# Case study: a nanobody on the flagellar chaperone FliT

An aspartate on a helix, bordered by leucines and isoleucines, gives this site its character: a negative charge beside a greasy surface. The target is FliT from *Shewanella*, the chaperone of the flagellar protein FliD, and the chain shown may be only one domain of it. The binder is a nanobody, a single antibody domain that reaches its target mainly through three loops, CDR1 to CDR3. Nobody has measured binding here; the structures and the effects alike are computed by a structure prediction model.

Target, FliT: MVNEKQLDELNKELGILMDEILSLPVDDEKTEILVSNLQGMVSRRQNLLSMYLNEIKDKQLLNEQLLLSKKFEDTAKKIQQERQDLLSVLKKGKRQLNVYKSVDSNR

Starting binder: DVQLQESGGGLVQAGGSLRLSCAASGSTFSDNTVGWWRQAPGKEREFVARIITEGFTLLADSVKGRFTISIDSAENTLALQMNRLKPEDTAVYYCFAISKRRYWGQGTQVTVSS

The two are predicted to dock like this:
Amino acid sequence: MVNEKQLDELNKELGILMDEILSLPVDDEKTEILVSNLQGMVSRRQNLLSMYLNEIKDKQLLNEQLLLSKKFEDTAKKIQQERQDLLSVLKKGKRQLNVYKSVDSNR
Amino acid sequence: DVQLQESGGGLVQAGGSLRLSCAASGSTFSDNTVGWWRQAPGKEREFVARIITEGFTLLADSVKGRFTISIDSAENTLALQMNRLKPEDTAVYYCFAISKRRYWGQGTQVTVSS
């Protein structure tokens, strides 16, 4: 049985974790671990909400929780995409250097 | 590209109020994760407030009960109402949004004198 207090606490923890990530530089070493934790919390929240869906009788409360689910998921995806884009740029920079050195040595 | 412009900073006596505003171009605040961060001299940037939905906002413990965050969707502006200001609220306040990447405003100075 889903406890409304458990869901409220998870919502706050999720928001705080997102704000902690957003307070750090995108390339900070802690970001990888924090983003992994964020992904797990979003998944855990979704599981709790799906169990609670059939017990919520207040339509306004249900709609608020579904809107929160969308916002949390959207924000998590943006954070993940931002990091993936940065890592892709850094990887392309290293690849260009290696290609340049490879051509030089073969010729 | 998203461009953010803060306004409303200034000098205020302790106990006073200020209202910060942030205008955006290139995107809408309602489609993004948006909020306010601040940086005091010699300190790291810290979270102040974030709006997740109209019904769910997050505030740093140090400003709970004193600050309120809101979005005006019609004007595409983000606001931070700051009441009962304290000297420790003195900082540069930054408007923040994330879409494909993070966007920060230039910042607006808030100075609270004792």

Residues are numbered sequentially along each chain shown, not by an antibody scheme. The aspartate is Asp19 of the target, and the binder's Arg50, in CDR2, forms a salt bridge with it. At one edge of the site, the binder's Arg102, in CDR3, pairs with the target's Glu82. Between and around them, binder side chains cover target residues such as Leu22, Leu67, Leu68 and Phe72. Each round below tests one substitution in the current lead, the best design so far.

**Round 1.** The substitution is lysine in place of Arg102, in CDR3. The arginine side chain forms a salt bridge with the target's Glu82, hydrogen-bonds to the backbone of Ile21, Leu22 and Leu24, and packs against Leu22 and Val26. When you put this lysine into the binder, predicted affinity for the target falls, and by a wide margin. The lead is unchanged. The model offers no reliable placement for the lysine. Positive charge alone is probably not enough here, since lysine has fewer hydrogen-bonding groups than arginine.

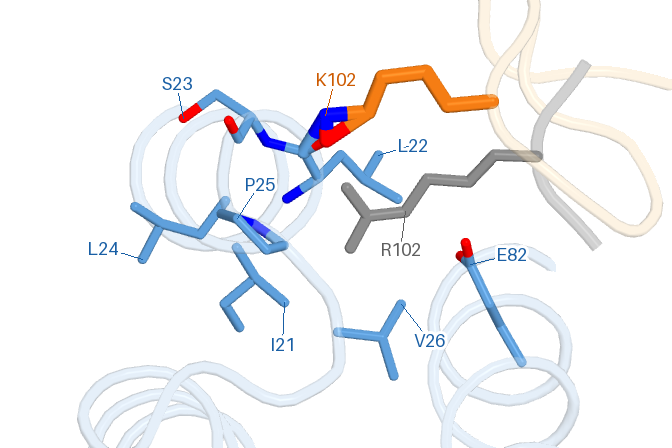
Lysine in place of the binder's Arg102, near the target's Leu22, Leu24 and Glu82, with the old side chain gray, the new one orange and the target's residues blue. Only one of the repeated predictions is pictured each time, with dashes for its possible hydrogen bonds; only those that persist from model to model count as bonds in the text.

**Round 2.** The substitution is serine in place of Phe56, in CDR2. The phenylalanine lies against the target's Asn11, Lys12 and Leu68. In the event of this change, affinity for the target will probably decrease, with a large predicted loss, so Phe56 stays. The serine has no trustworthy modelled position. A small polar side chain likely cannot replace the broad nonpolar surface of an aromatic ring.

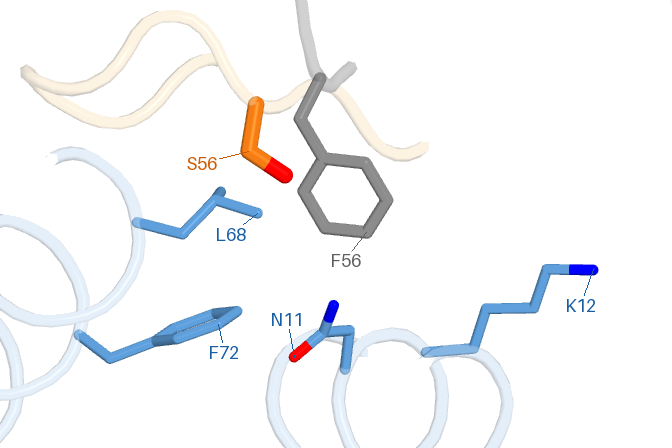
Serine in place of the binder's Phe56, laid onto the earlier design's pose, near the target's Asn11, Lys12, Leu68 and Phe72.

**Round 3.** The substitution is isoleucine in place of Thr53, in CDR2. The threonine packs against the target's Leu67 and Leu68, two greasy neighbors that might seem to invite a greasier partner. The binder with isoleucine here should bind the target far less avidly than the current lead, by the model's estimate, and the threonine is kept. The new contacts cannot be read with confidence. Isoleucine is larger than threonine, and the extra bulk may not be accommodated.

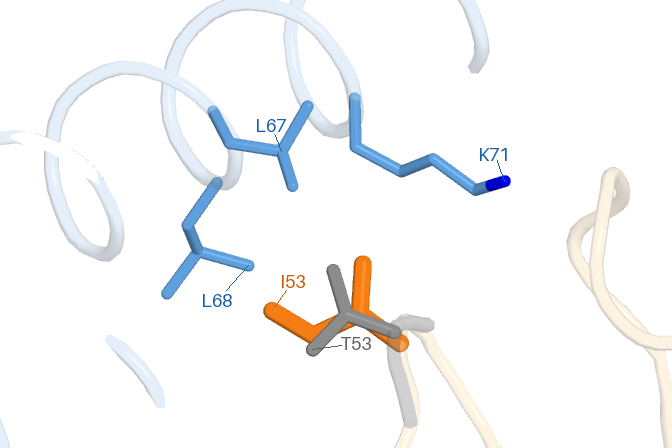
Isoleucine in place of the binder's Thr53, near the target's Leu67, Leu68 and Lys71.

**Round 4.** The substitution is threonine in place of Ser99, in CDR3. The serine only grazes the target's Lys78, and the new side chain keeps the hydroxyl while adding a methyl group. For binding to the target, this threonine is predicted to be strongly detrimental, and the lead stands. No dependable pose emerges for it, and the serine's slight contact does not explain so large an effect.

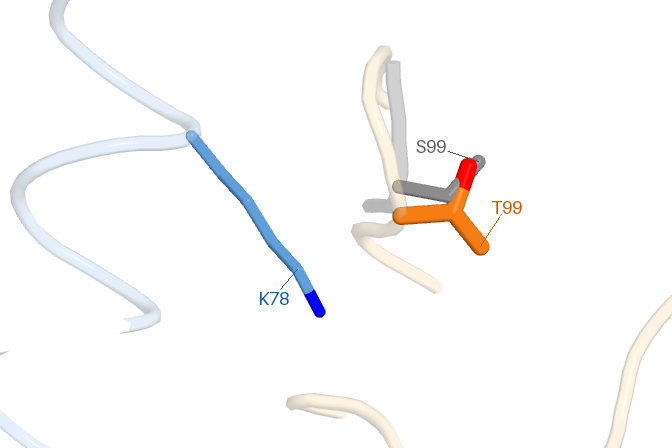
Threonine in place of the binder's Ser99, laid onto the earlier design's pose, near the target's Lys78.

**Round 5.** The substitution is methionine in place of Phe96, in CDR3. The phenylalanine packs against the target's Leu22. With this change, the binder's predicted hold on the target is tighter, a plain gain, and the methionine design becomes the current lead. The contacts do not explain why: methionine touches Leu22 only lightly, the binder's Trp37 shifts its packing from Asp19 to Ser23, and Arg102 loses its hydrogen bond to the backbone of Ile21.

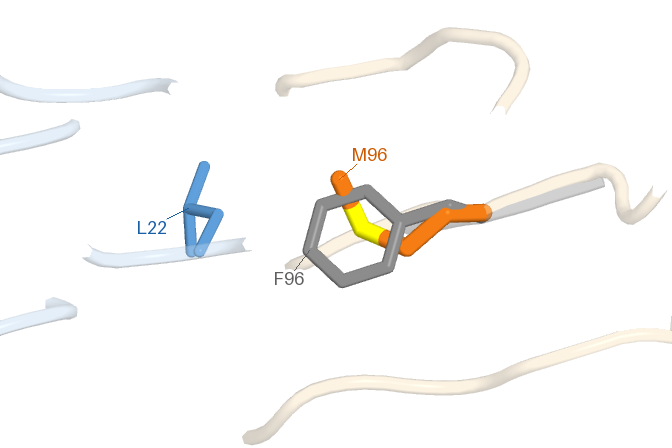
Methionine in place of the binder's Phe96, near the target's Leu22.

**Round 6.** The substitution is tyrosine in place of Arg102, the CDR3 position of round 1. In the current lead the arginine still holds Glu82 by a salt bridge, and its side chain hydrogen-bonds to the backbone of Leu22 and Leu24. When you put tyrosine here, predicted affinity for the target falls steeply, and Arg102 remains. The tyrosine cannot be placed with confidence. It is aromatic and can hydrogen-bond, but it brings no positive charge to meet Glu82, which is a likely reason for the loss.

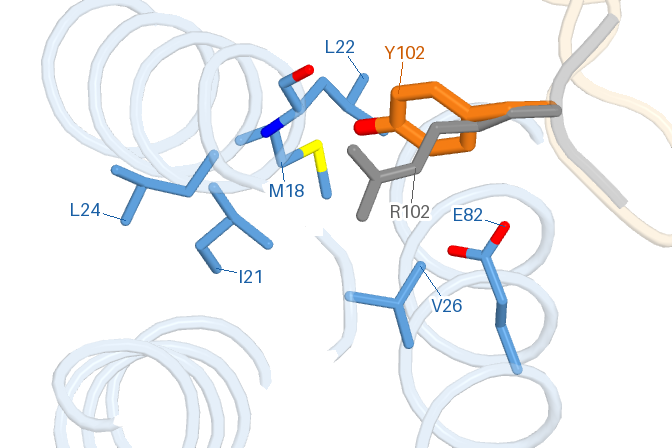
Tyrosine in place of the binder's Arg102, laid onto the earlier design's pose, near the target's Leu22, Leu24 and Glu82.

**Round 7.** The substitution is threonine in place of Ser30, in CDR1. The serine's contact with the target is a hydrogen bond from its backbone to Lys71. In the event of this change, affinity for the target will probably stay put, so the lead keeps its serine. The backbone bond to Lys71 persists in the model. The side chain is not part of that bond, which may be why its identity matters little.

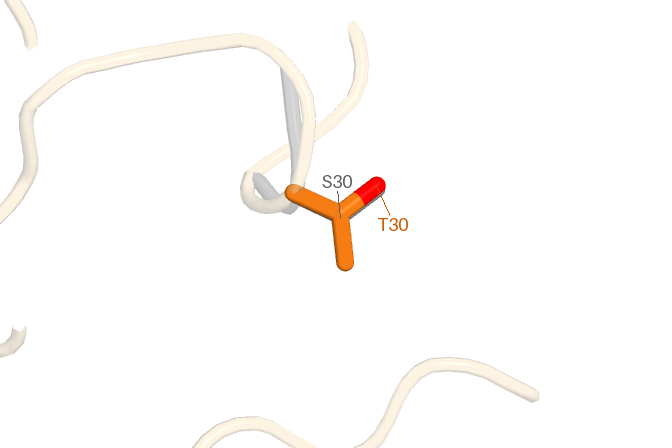
Threonine in place of the binder's Ser30, with no target residue close enough to be drawn.

**Round 8.** The substitution is glutamate in place of Asp31, in CDR1. The aspartate just reaches the target's Lys78. The binder with glutamate should bind the target about as avidly as the current lead, on the model's reckoning, and the aspartate is retained. The glutamate makes the same faint contact with Lys78. Both side chains are negatively charged, so the chemistry facing that lysine probably changes little.

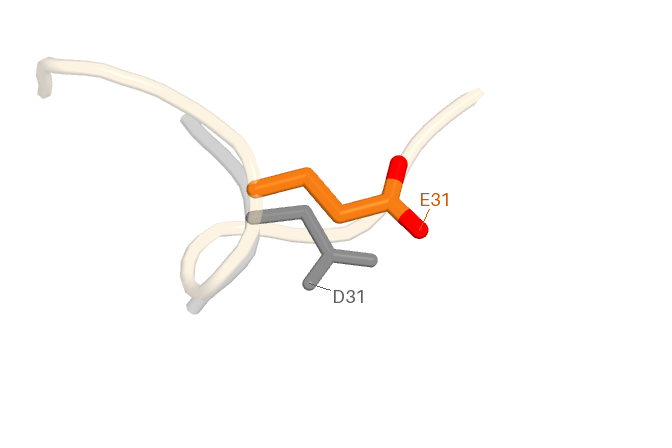
Glutamate in place of the binder's Asp31, with no target residue close enough to be drawn.

**Round 9.** The substitution is leucine in place of Ile98, in CDR3. The isoleucine packs against the target's Lys78. For binding to the target, this leucine is predicted to be beneficial, a plain gain, and the current lead now carries Leu98 alongside Met96. Leucine packs on Lys78 just as isoleucine does. The two are isomers of equal size that branch at different points, so a subtle difference in fit is possible, but the contacts do not show it.

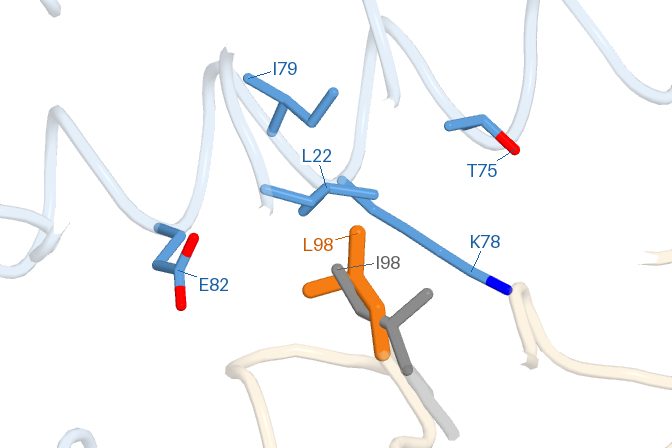
Leucine in place of the binder's Ile98, near the target's Leu22, Lys78 and Ile79.

**Round 10.** The substitution is serine in place of Thr53, the CDR2 position of round 3. The threonine still packs against the target's Leu67 and Leu68. With this change, the binder's predicted hold on the target is looser, a plain loss, and Thr53 stays. The serine reaches only Leu67. It keeps the hydroxyl but lacks the methyl group, so the lost nonpolar contact is a likely cause.

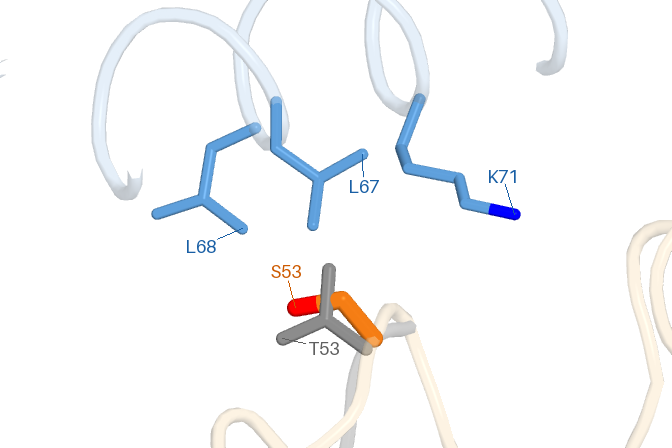
Serine in place of the binder's Thr53, near the target's Leu67, Leu68 and Lys71.

**Round 11.** The substitution is again glutamate in place of Asp31, in CDR1, now in the lead with Met96 and Leu98. Here the aspartate's backbone hydrogen-bonds to the target's Lys78. When you put glutamate into this binder, predicted affinity for the target holds, and the lead does not change. The same backbone bond remains. Since it does not depend on the side chain, the added length probably makes little difference.

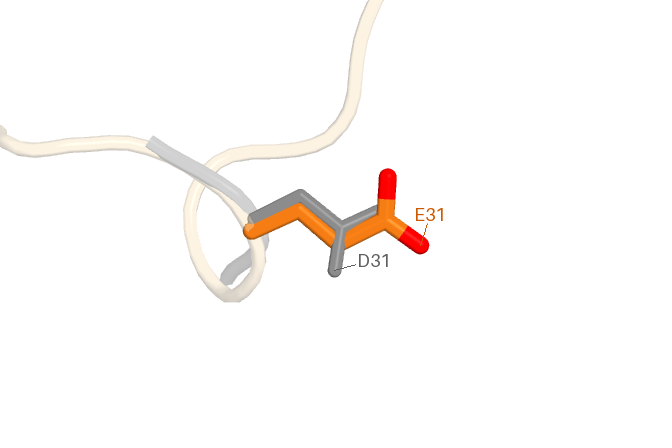
Glutamate in place of the binder's Asp31 in the later lead, with no target residue close enough to be drawn.

**Round 12.** The substitution is valine in place of Thr33, in CDR1. The threonine hydrogen-bonds to the target's Thr75 and packs against it. In the event of this change, affinity for the target will probably decrease, a plain predicted loss, and Thr33 is kept. Valine still packs on Thr75 but cannot hydrogen-bond through its side chain, the likeliest reason for the drop. Several neighboring contacts also shift, so the cause is not fully isolated.

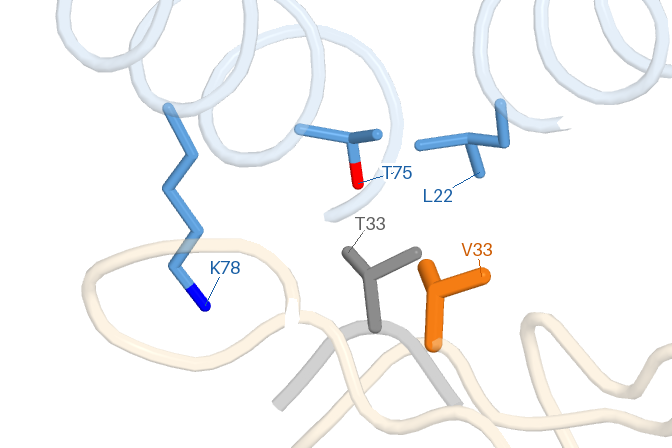
Valine in place of the binder's Thr33, near the target's Leu22, Thr75 and Lys78.

**Round 13.** The substitution is phenylalanine in place of Arg50, in CDR2. The arginine forms the salt bridge with the target's Asp19, and its side chain also hydrogen-bonds to the backbone of Gly15. The binder with phenylalanine should bind the target far less avidly than the current lead, the model predicts, so the arginine remains. The ring has no reliable modelled position. It offers nonpolar surface but no charge to answer Asp19, which probably matters most.

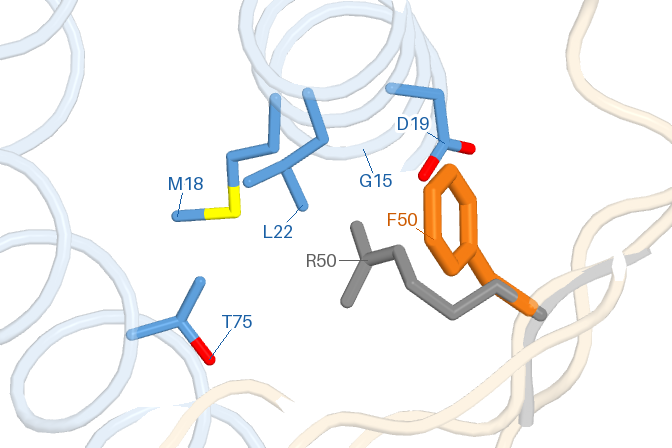
Phenylalanine in place of the binder's Arg50, laid onto the earlier design's pose, near the target's Gly15, Asp19 and Leu22.

**Round 14.** The substitution is aspartate in place of Ser99, the CDR3 position of round 4. The serine still makes only marginal contact with the target's Lys78. For binding to the target, this aspartate is predicted to be neutral, and the lead keeps its serine. The new side chain touches Lys78 no more closely. Nearby, the binder's Asn32 gains a hydrogen bond to Lys78 while Asp31 loses its backbone bond to the same residue, an exchange that may balance out.

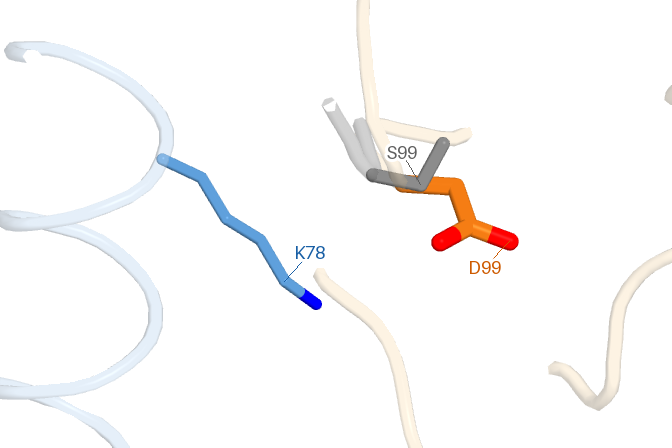
Aspartate in place of the binder's Ser99, near the target's Lys78.

**Round 15.** The substitution is glycine in place of Ser30, the CDR1 position of round 7. The serine's backbone hydrogen-bonds to the target's Lys71. With this change, the binder's predicted hold on the target is neither tighter nor looser, and the serine is retained. Glycine keeps the backbone bond without any side chain, which again suggests that the backbone does the work here.

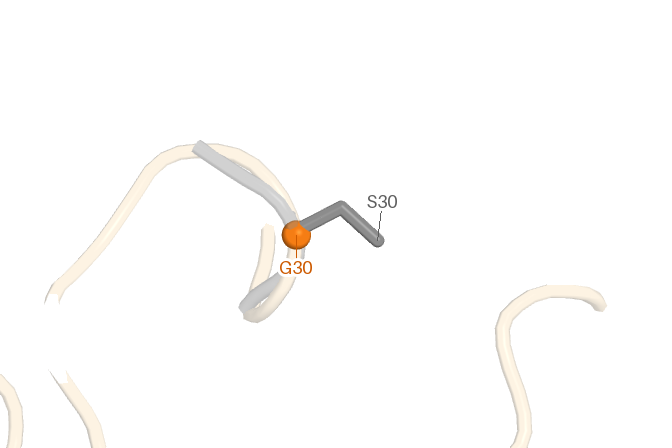
Glycine in place of the binder's Ser30, with no target residue close enough to be drawn.

**Round 16.** The substitution is tyrosine in place of Thr33, the CDR1 position of round 12. The threonine hydrogen-bonds to the target's Thr75 and packs on it. When you put tyrosine into the binder, predicted affinity for the target rises, a plain gain, and this design becomes the current lead. The tyrosine hydrogen-bonds to Asp19 and packs on both Leu22 and Thr75. A large aromatic side chain with a hydroxyl can plausibly serve the polar and the greasy parts of the site together. Arg50 loses its bond to the backbone of Gly15 but keeps its salt bridge.

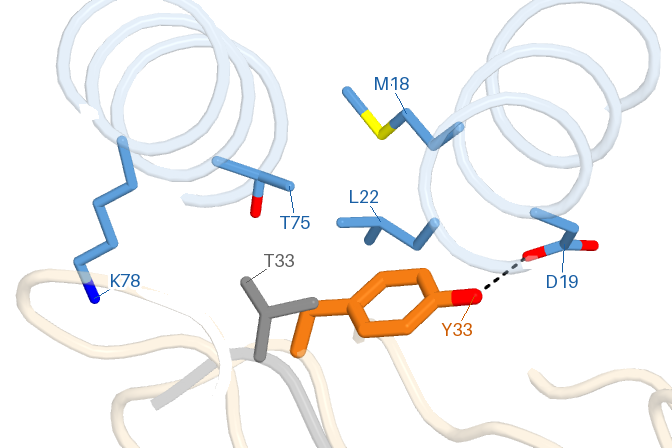
Tyrosine in place of the binder's Thr33, near the target's Asp19, Leu22 and Thr75.

**Round 17.** The substitution is phenylalanine in place of Arg50, in CDR2, as in round 13 but now beside Tyr33. The arginine packs on the target's Gly15 and Asp19 and keeps its salt bridge with Asp19. In the event of this change, affinity for the target will probably decrease, again by a large predicted margin, and Arg50 stays. The ring still cannot be placed with confidence. Tyr33's hydrogen bond to Asp19 apparently does not make up for the missing positive charge.

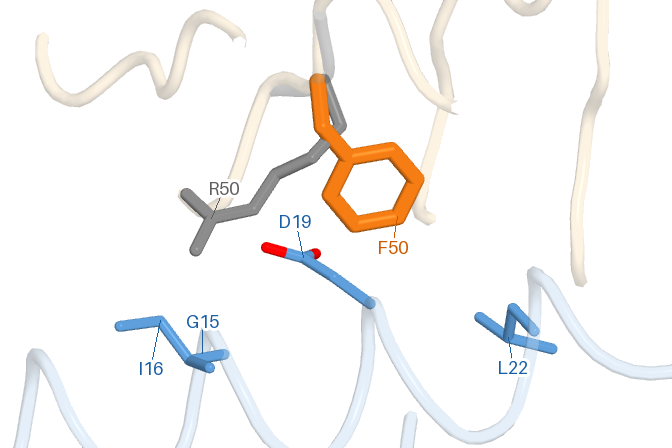
Phenylalanine in place of the binder's Arg50 in the later lead, laid onto the earlier design's pose, near the target's Gly15, Asp19 and Leu22.

The best design overall is the lead from round 16, which carries Tyr33, Met96 and Leu98. It is predicted to bind far better than the starting binder.

Final binder: DVQLQESGGGLVQAGGSLRLSCAASGSTFSDNYVGWWRQAPGKEREFVARIITEGFTLLADSVKGRFTISIDSAENTLALQMNRLKPEDTAVYYCMALSKRRYWGQGTQVTVSS

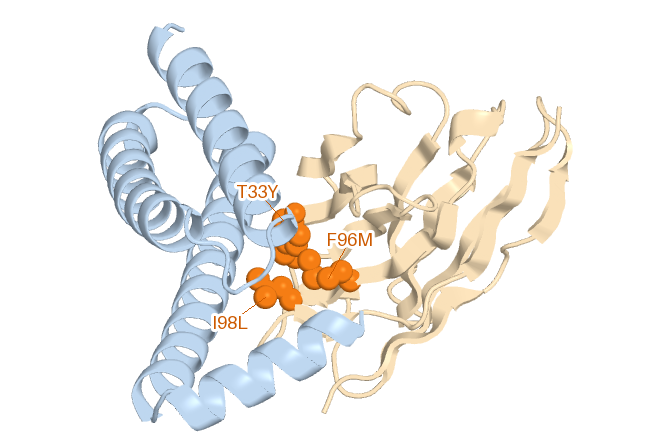
The whole final complex, with the target pale blue, the binder pale orange and the side chains that differ from the start shown as orange spheres.

What does this target want from a binder? Above all, the predictions favor positive charge at two points. Arginine at 50 meets Asp19, and phenylalanine fails there in two different leads. Arginine at 102 meets Glu82 and the nearby backbone, and neither lysine nor tyrosine replaces it, so both its charge and its hydrogen-bonding capacity seem to count.

Between these anchors, the site favors side chains matched in size and polarity. Position 33 does best with tyrosine, which joins a hydrogen bond to Asp19 with packing on Leu22 and Thr75; valine, which lacks a hydroxyl, does worse than threonine. Position 56 favors a broad aromatic side chain over serine. Position 53 favors threonine, with serine apparently too small and isoleucine perhaps too large. Methionine at 96 and leucine at 98 are both favored, though the contacts do not say why.

At the CDR1 edge, positions 30 and 31 tolerate the changes tried, since backbone hydrogen bonds to Lys71 and Lys78 can persist. Position 99 calls for more caution: aspartate is neutral in a later lead, while threonine is strongly unfavorable in the starting design. The predictions advise against removing either arginine, shrinking Phe56, or assuming that a greasier side chain always suits a greasy surface.